Changing a Minibinder Against Theileria Ribosomal RNA-Processing Protein 4

The target is ribosomal RNA-processing protein 4 from Theileria, and the binder is a designed protein of 80 residues.

Target sequence: MGDSHLVLPGDVVSSDASYLLQGHGTHVTRNELKATYSGLVKHVNQLVYVEPFSGKYMGQIGDIVIGIVENIQGNKWFLDVNSVERAHLSILQVNTQELANRRKIDEDIYEMSNLFRVKDIISSEVQRISPSGTIILQTRTSKYGKLDNGILVVVRPNLVMRQVKHIYDMECGVRVIMGCNGYIWLTTWRTSDRDKTLSIGSFSPSAKTDLIKKVCIVRNILLMFSSNLIKLNFDLINRAFSIYSRLFPGKYNIDKLMERSLLSHLRA

Starting binder sequence: MAKRKRYVHIAVFVYSEEEIEMLKDKIAERGYRRLGRVKKIPKKMRENADKLEENNPGAKEAIKFSKLYVVLEREVDENE

A model of the two together, with the target as the first chain:
């Protein structure tokens, strides 16, 4: 029962633990694998564990995360990445070609806000975790950096799967940038912009009103998935968008009745 | 003259009250009801997480990822 992931302490996860590796949040009693706390059951091959509901991101090297600049101290930006531990990005970990184009790196240390300002949204990668647990970020490739012209959606981090691909361009014109920390950036894209993390220009009110509505629909679908503890994947998001567009033309909200209808069609 | 009833109690650790709402159908399915209000995890409970783990496998990790808890109870079946 892979789709029924929710357990309470004492729930039997498997009646026969003989072929399973016991993960965290589980306990074996009389050859039964039982949950020790509430959360989502996950399987990785033979490993079975219970992941607790988490409003906070637990950093892992190589994760793609989206952060919000909180403050600047010395040669570092400190970012909110939805974690208990602090996260920072050093100016030395930023794309060096961008720094060279600015021409005055020593002055940039004193004027860090010229590169990234407080409240800027940054796509980045976890480079390492310090012994104290501090998350050290980097933006050395063109895949990462400042995000503009979009909206931030916050979902539960444990519903986001760790995958190599984190940028997904929907045929409807919405770009989804998936942070492992549960921060998701929604923006627009064109075929000429496929290799960029940002759309060119801003939301234009003239030709792109319908596209902005589509961004809102995707946002509301993601929020619906999060509130229903549904693991996020790009195929599911695409299917939900297609069904929504068919059932509710011209709309962009999701009320309770619409939610039930969408979820029913997704399970069919 | 009613028979003395026995109860099973479990603690559910969550980050927010919304998570308890998401669990409501599972809670009812298992026959549990809330015993008291949702409470903030006390500082002393966090400090004693290692001791709690000794008799409650998984408690340390549950407390680490949580801010709140609620105690649930259900009546013990005669055959339990």
């Amino acid at each position: 029962m892979g789709d029924s992931h929710l357990v309470l302490p004492g729930d039997v996860v498997s009646s026969d633990a003989s072929y399973l590796l016991q993960g965290h949040g589980t306990h074996v009693t009389r050859n039964e694998l039982k949950a020790t706390y509430s959360g989502l059951v996950k399987h990785v091959n033979q490993l079975v564990y219970v992941e607790p509901f988490s409003g906070k991101y637990m950093g892992q090297i190589g994760d793609i995360v989206i952060g919000i600049v909180e403050n600047i101290q010395g040669n570092k930006w400190f970012l909110d990445v939805n974690s208990v531990e602090r996260a920072h990005l050093s100016i030395l970990q930023v794309n060096t070609q961008e720094l060279a184009n600015r021409r005055k790196i020593d002055e940039d240390i004193y004027e860090m806000s010229n590169l990234f300002r407080v409240k800027d949204i940054i796509s980045s990668e976890v480079q390492r975790i310090s012994p104290s647990g501090t998350i050290i970020l980097q933006t050395r490739t063109s895949k990462y950096g400042k995000l503009d012209n979009g909206i931030l959606v916050v979902v539960r981090p444990n519903l986001v799967m760790r995958q190599v691909k984190h940028i997904y361009d929907m045929e409807c014109g919405v770009r989804v940038i998936m942070g492992c920390n549960g921060y998701i950036w929604l923006t627009t894209w064109r075929t000429s912009d496929r290799d960029k993390t940002l759309s060119i220009g801003s939301f234009s009110p003239s030709a792109k009103t319908d596209l902005i509505k589509k961004v809102c629909i995707v946002r509301n679908i993601l929020l619906m998935f999060s509130s229903n503890l549904i693991k996020l994947n790009f195929d599911l998001i695409n299917r939900a968008f297609s069904i929504y567009s068919r059932l509710f033309p011209g709309k962009y909200n999701i009320d309770k009745l619409m939610e039930r209808s969408l979820l029913s069609h997704l399970r069919a | 003259m009613a028979k003395r009833k026995r109860y099973v109690h479990i603690a559910v650790f969550v980050y927010s009250e919304e998570e308890i709402e998401m669990l409501k159908d599972k809670i009812a399915e298992r026959g549990y009801r809330r015993l008291g209000r949702v409470k903030k995890i006390p500082k002393k409970m966090r400090e004693n997480a290692d001791k709690l783990e000794e008799n409650n496998p998984g408690a340390k990790e549950a407390i680490k990822f949580s801010k709140l808890y609620v105690v649930l109870e259900r009546e013990v079946d005669e055959n339990e």

Everything said here about structure and binding, outcomes included, is inferred from computed models; none of it has been measured in a laboratory.

Step 1 is the mutation Y32F, in a loop of the binder. If Y32F were made, binding of this binder to the target would probably be left about where it was. The change removes one hydroxyl group and keeps the aromatic ring, so the residue loses some polarity but hardly any size. Neither Tyr32 in the starting design nor Phe32 in the variant is placed with confidence against the target, so there are no reliable contacts to compare. A plausible reading is that the hydroxyl does little for binding here, though the models cannot show why. The starting design remains the reference, with Tyr32 in place.

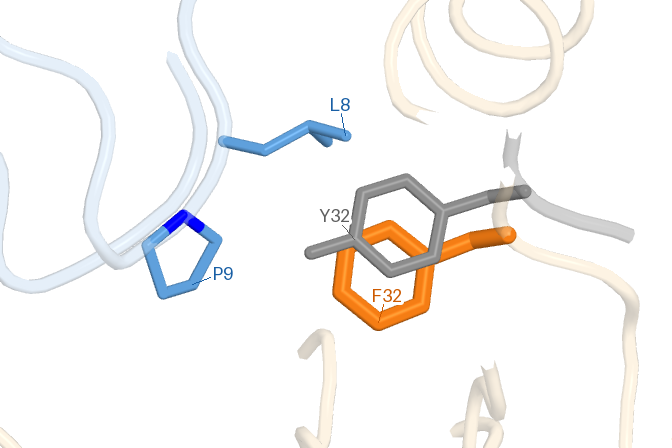
Close-up of Y32F, with the old side chain in gray, the new one in orange, and target residues Leu8 and Pro9 in blue. Only one of the repeated predictions is pictured each time, with dashes for its possible hydrogen bonds; only those that persist from model to model count as bonds in the text.

Step 2 is the mutation F65Y, in the third helix of the binder. Engagement of the target by the F65Y variant is predicted to intensify. This is the reverse of the previous chemistry: a hydroxyl is added to an aromatic ring. Phe65 in the reference has no confident placement. Tyr65 does have one, packing against the target's Met58 and Val84 and forming a hydrogen bond to the target's Glu85. Tyrosine probably suits this spot because it offers a ring to the two nonpolar side chains and a polar group to the acidic one, where phenylalanine could offer only the ring. F65Y is carried forward, and the design containing it becomes the reference.

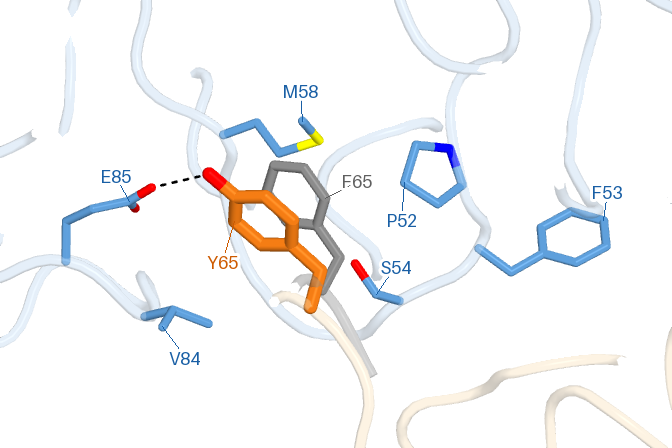
Close-up of F65Y beside target residues Pro52, Phe53, Ser54, Met58, Val84 and Glu85.

Step 3 is the mutation A62V, one helical turn before Tyr65. Relative to the reference, A62V seems to favor complex formation with the target, and the predicted gain is large. Ala62 packs against the target's Tyr37. Val62 keeps that contact and adds one with the target's Pro52. Valine is larger than alanine and just as nonpolar, so the likely benefit at this position is a fuller hydrophobic contact.

The model also shifts elsewhere. The binder's Pro57 gains a backbone-to-backbone hydrogen bond with the target's Gly25, Ala59 now packs on Tyr37, and Lys64 packs on Val84. Two contacts disappear: a hydrogen bond from the binder's Tyr15 to the target's Lys56, and the packing of Ile27 on Leu8. The balance is predicted to be strongly favorable, and A62V joins F65Y in the reference.

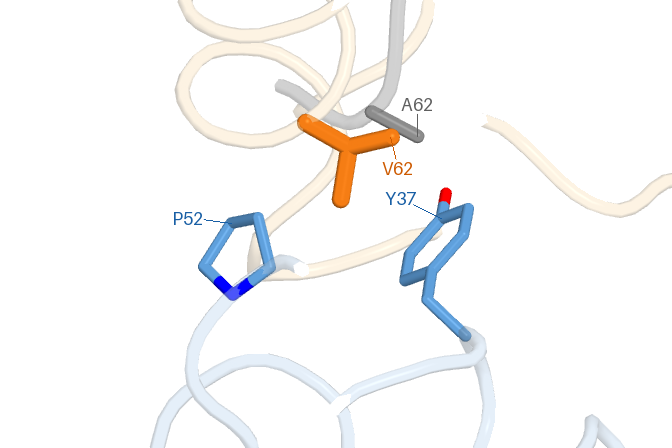
Close-up of A62V beside target residues Tyr37 and Pro52.

Step 4 is the mutation Y65K, which returns to the position changed in step 2. The affinity of the Y65K variant, set against the reference, is predicted to come out far behind. In the reference, Tyr65 packs on the target's Met58, Val84 and Glu85, hydrogen-bonds to Glu85, and makes a further hydrogen bond to Ser54 through its own backbone. Lys65 keeps the backbone bond and the packing on Met58. It also packs on Ser54, and its side chain hydrogen-bonds to the backbone of the target's Lys56. What it gives up is every contact with Val84 and Glu85, and the neighboring Lys64 loses its packing on Val84 as well. A positive charge might have been expected to pair with Glu85, but no such pairing appears in the model. The loss of the aromatic ring is the probable cost. The reference keeps Tyr65.

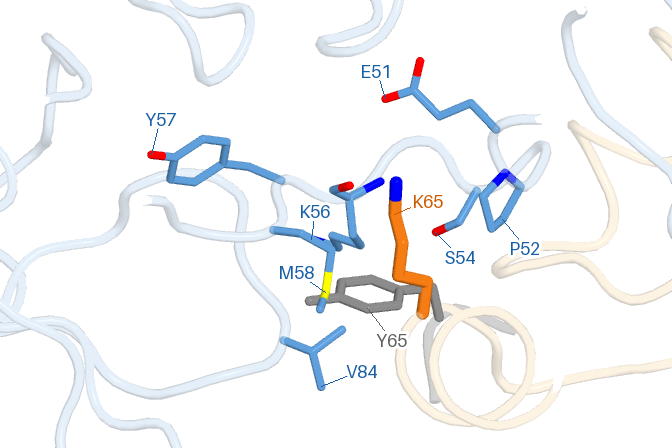
Close-up of Y65K beside target residues Glu51, Pro52, Ser54, Lys56, Tyr57, Met58 and Val84.

Step 5 is the mutation E19Q, in the first helix of the binder. The binding call for E19Q against the target is a predicted loss, and a large one. Glu19 sits at a busy point of the interface. It packs on the target's Phe53, Ser54 and Arg156, forms a salt bridge with Arg156, and hydrogen-bonds to the backbone of Gly55. Glutamine is nearly the same size but carries no charge, so it cannot form the salt bridge. In the model Gln19 retains only its packing on Phe53.

The surroundings rearrange too. Met22 loses its contacts with Phe53 and Arg156, and Tyr15 exchanges Lys56 for Gly55. Phe13 gains a backbone hydrogen bond to the target's Ser38, and Val14 now packs on Phe53. These gains do not appear to compensate. The likeliest reason is the lost negative charge opposite Arg156. Glu19 stays in the reference.

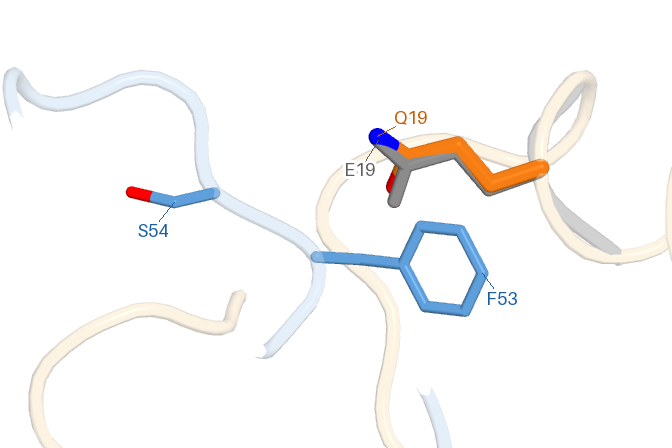
Close-up of E19Q, with the old binder laid onto the new pose, beside target residues Phe53 and Ser54.

Step 6 is the mutation E61F, in the third helix, next to Val62. What E61F does, basically, is reduce binding, and the models predict a large reduction. Glu61 makes one contact in the reference, packing on the target's Pro52. Phe61 keeps it and adds packing on the target's His24 and Met58, so at its own position the variant touches more of the target than before. The losses lie nearby: the backbone bond between Pro57 and the target's Gly25, the packing of Ala59 on Tyr37, and that of Lys64 on Val84. It may be that the bulky ring is accommodated only at the expense of its neighbors. The step shows that more contact from one side chain need not mean a better predicted interface. Glu61 is retained.

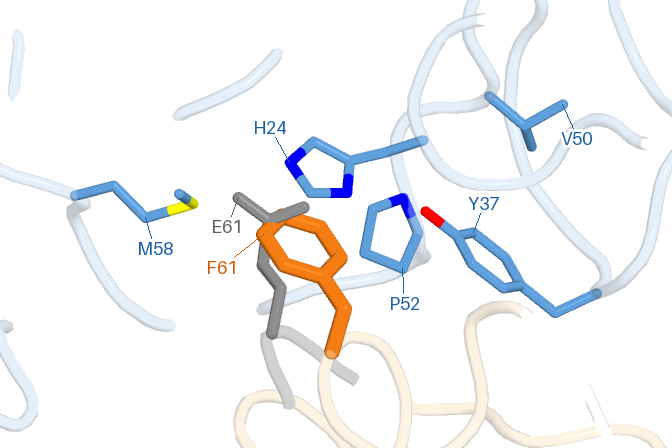
Close-up of E61F beside target residues His24, Tyr37, Val50, Pro52 and Met58.

Step 7 is the mutation V14L, in the first strand of the binder. If V14L were made, binding of this binder to the target would probably be badly compromised. The swap is conservative, since leucine is nonpolar like valine and only slightly larger. Val14 makes no more than slight contact with the target's Phe53, and Leu14 does the same. The one recorded difference is that Glu19 no longer packs on the target's Ser54. That seems too little to account for so large a predicted drop, and the contacts leave it unexplained. Val14 stays.

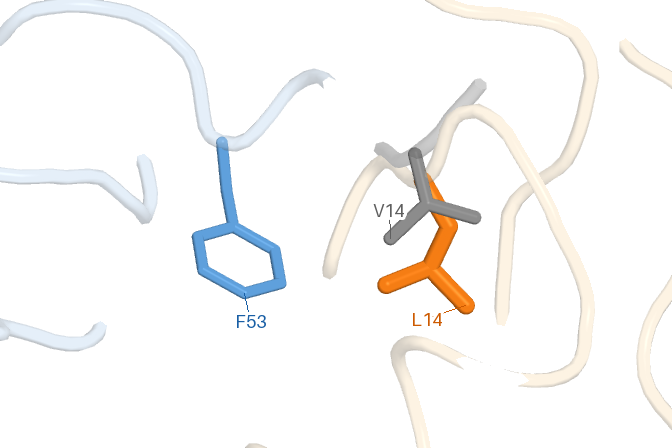
Close-up of V14L beside target residue Phe53.

Step 8 is the mutation K64R, in the third helix, beside Tyr65. Engagement of the target by the K64R variant is predicted to wane, plainly but less steeply than in the steps just before it. Lys64 packs on the target's Val84 and Glu85 and forms a salt bridge with Glu85. Arg64 carries the same positive charge and keeps both the salt bridge and the packing on Glu85. Its side chain also gains a hydrogen bond to the backbone of the target's Ser132, while the packing on Val84 is lost. Charge alone therefore does not settle the matter; the lost nonpolar contact may be what counts. Lys64 remains in the reference.

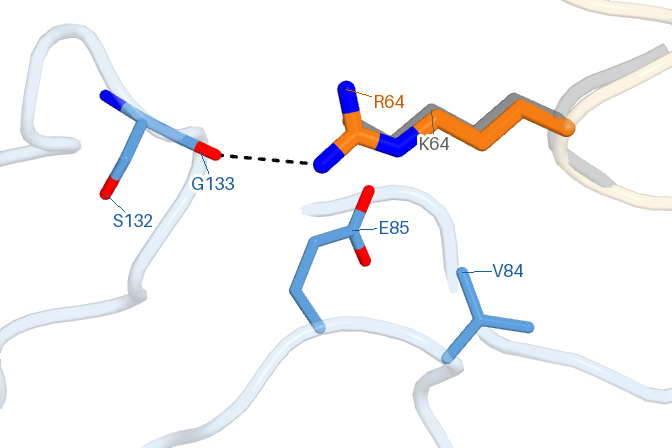
Close-up of K64R beside target residues Val84, Glu85, Ser132 and Gly133.

Step 9 is the mutation V12E, in the first strand. Relative to the reference, V12E seems to disfavor complex formation with the target, and strongly so in the predictions. Val12 packs on the target's Ser38. Glu12 has no confident placement, so that contact can no longer be relied on. The mutation replaces a compact nonpolar side chain with a longer, negatively charged one, and the probable difficulty is a charge with no evident partner on the target. Val12 is kept.

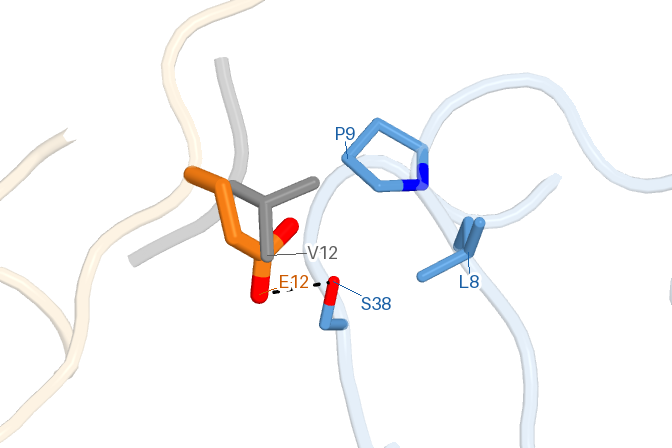
Close-up of V12E beside target residues Leu8, Pro9 and Ser38.

Step 10 is the mutation I10M, two residues earlier in the same strand. The affinity of the I10M variant, set against the reference, is predicted to come out far behind. Ile10 packs on the target's Pro9. Met10 is also nonpolar and of similar size, yet it is not confidently placed, and the contact with Pro9 goes with it. Methionine is the more flexible of the two, which may make it harder to hold against the proline. The reference keeps Ile10.

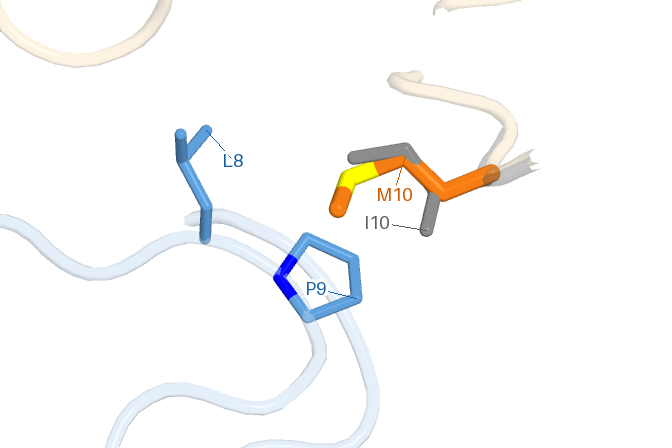
Close-up of I10M beside target residues Leu8 and Pro9.

Step 11 is the mutation Y65R, a second basic residue tried in place of Tyr65. The binding call for Y65R against the target is a predicted loss, again a large one. Arg65 keeps the backbone hydrogen bond to the target's Ser54 and the packing on Met58. It adds packing on Pro52, and its side chain hydrogen-bonds to the backbone of Lys56. As with lysine, all contact with Val84 and Glu85 is gone.

Nearby, Glu19 loses its packing on Arg156, Pro57 exchanges its backbone bond with Gly25 for one to Thr36, and Ala59 leaves Tyr37, while Glu61 gains packing on Met58. Lysine and arginine thus give up the same target contacts at position 65, which suggests that a long basic chain is a poor substitute for the tyrosine ring. Tyr65 stays.

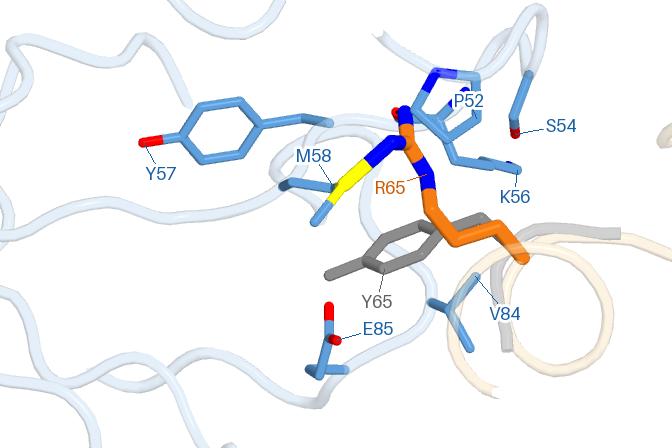
Close-up of Y65R beside target residues Pro52, Ser54, Lys56, Tyr57, Met58, Val84 and Glu85.

Step 12 is the mutation E61P, at the helical position where phenylalanine was tried earlier. What E61P does, basically, is reduce binding, with a large predicted effect. Glu61 packs on the target's Pro52, whereas Pro61 has no confident placement. Proline lacks the backbone hydrogen that a helix normally uses for its internal bonding, so the probable harm is to the helix itself, which also carries Val62, Lys64 and Tyr65. Glu61 remains.

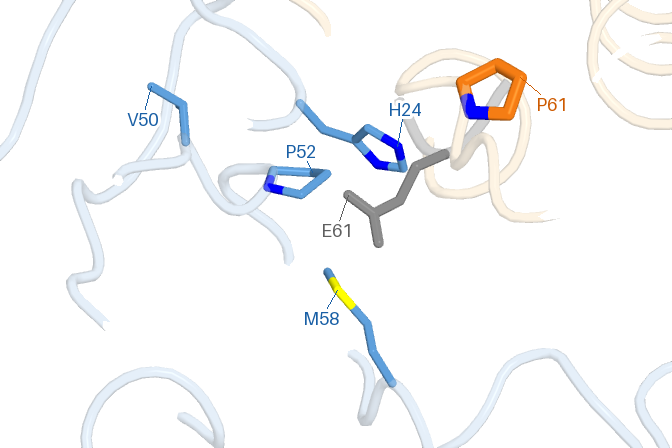
Close-up of E61P, with the variant laid onto the earlier design's pose, beside target residues His24, Val50, Pro52 and Met58.

Step 13 is the mutation A59M, near the start of the third helix. If A59M were made, binding of this binder to the target would probably be improved. Ala59 packs on the target's Tyr37, and Met59 packs on the same residue with a longer nonpolar side chain. The neighboring loop gains contacts: the side chain of Asn56 hydrogen-bonds to both the backbone and the side chain of the target's Thr36, and Pro57 packs on His24. The larger hydrophobic surface offered to Tyr37 is a reasonable explanation, perhaps helped by the better-engaged loop. A59M is carried forward, and the reference now holds F65Y + A62V + A59M.

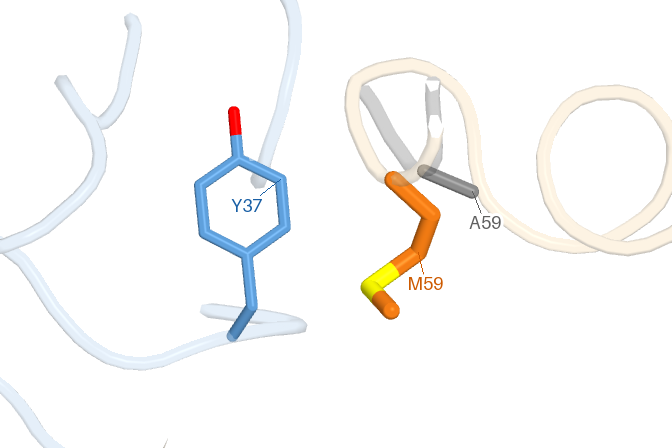
Close-up of A59M beside target residue Tyr37.

Step 14 is the mutation V62M, at the position changed in step 3. Engagement of the target by the V62M variant is predicted to persist essentially unchanged. Met62 packs on the target's Tyr37 and Pro52, just as Val62 does. Elsewhere the binder's Tyr15 gains packing on Val84, while Asn56 loses its hydrogen bonds to Thr36 and Pro57 its packing on His24. The likely reason for the even result is that both side chains are nonpolar and large enough to reach the same two target residues. The reference keeps Val62.

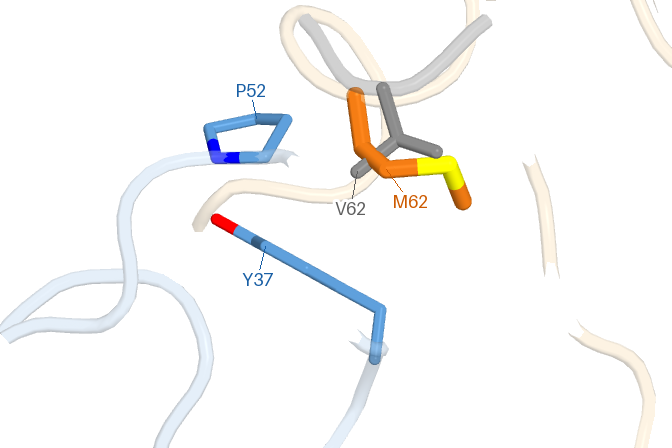
Close-up of V62M beside target residues Tyr37 and Pro52.

The best design overall is therefore the starting binder with F65Y + A62V + A59M, predicted to bind far better than the start.

Final binder sequence: MAKRKRYVHIAVFVYSEEEIEMLKDKIAERGYRRLGRVKKIPKKMRENADKLEENNPGMKEVIKYSKLYVVLEREVDENE

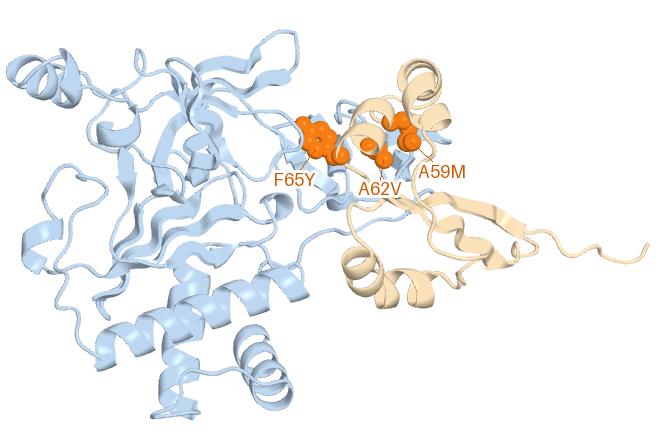
The whole final complex, with the target in pale blue, the binder in pale orange, and the side chains that differ from the start shown as orange spheres.

Taken together, the predictions favor a binder that meets this target with two helices and the edge of a strand. In the third helix, position 65 wants tyrosine, whose ring packs on Met58 and Val84 while its side chain also bonds to Glu85; phenylalanine is predicted to be weaker, and lysine and arginine much weaker. Position 62 wants a nonpolar side chain larger than alanine to cover Tyr37 and Pro52, and valine and methionine serve about equally. Position 59 favors methionine over alanine against Tyr37. Position 64 favors lysine, which combines a salt bridge to Glu85 with packing on Val84; arginine keeps the first and loses the second. Position 61 is best left as glutamate, since a bulky ring and a helix-breaking proline both fare badly.

In the first helix, position 19 needs a negative charge for Arg156. Around it, Met22 and Leu23 pack on Phe53, and Arg30 forms a salt bridge with Asp11, though none of these three was varied. In the strand, isoleucine at 10 and valine at 12 and 14 are favored over the single alternative tried at each, with the reason at 14 unclear. Position 32 tolerates tyrosine or phenylalanine. What to avoid, on these predictions, is trading the ring at 65 for a basic chain, removing the charge at 19, placing a charge at 12, or judging a mutation only by the contacts its own side chain gains.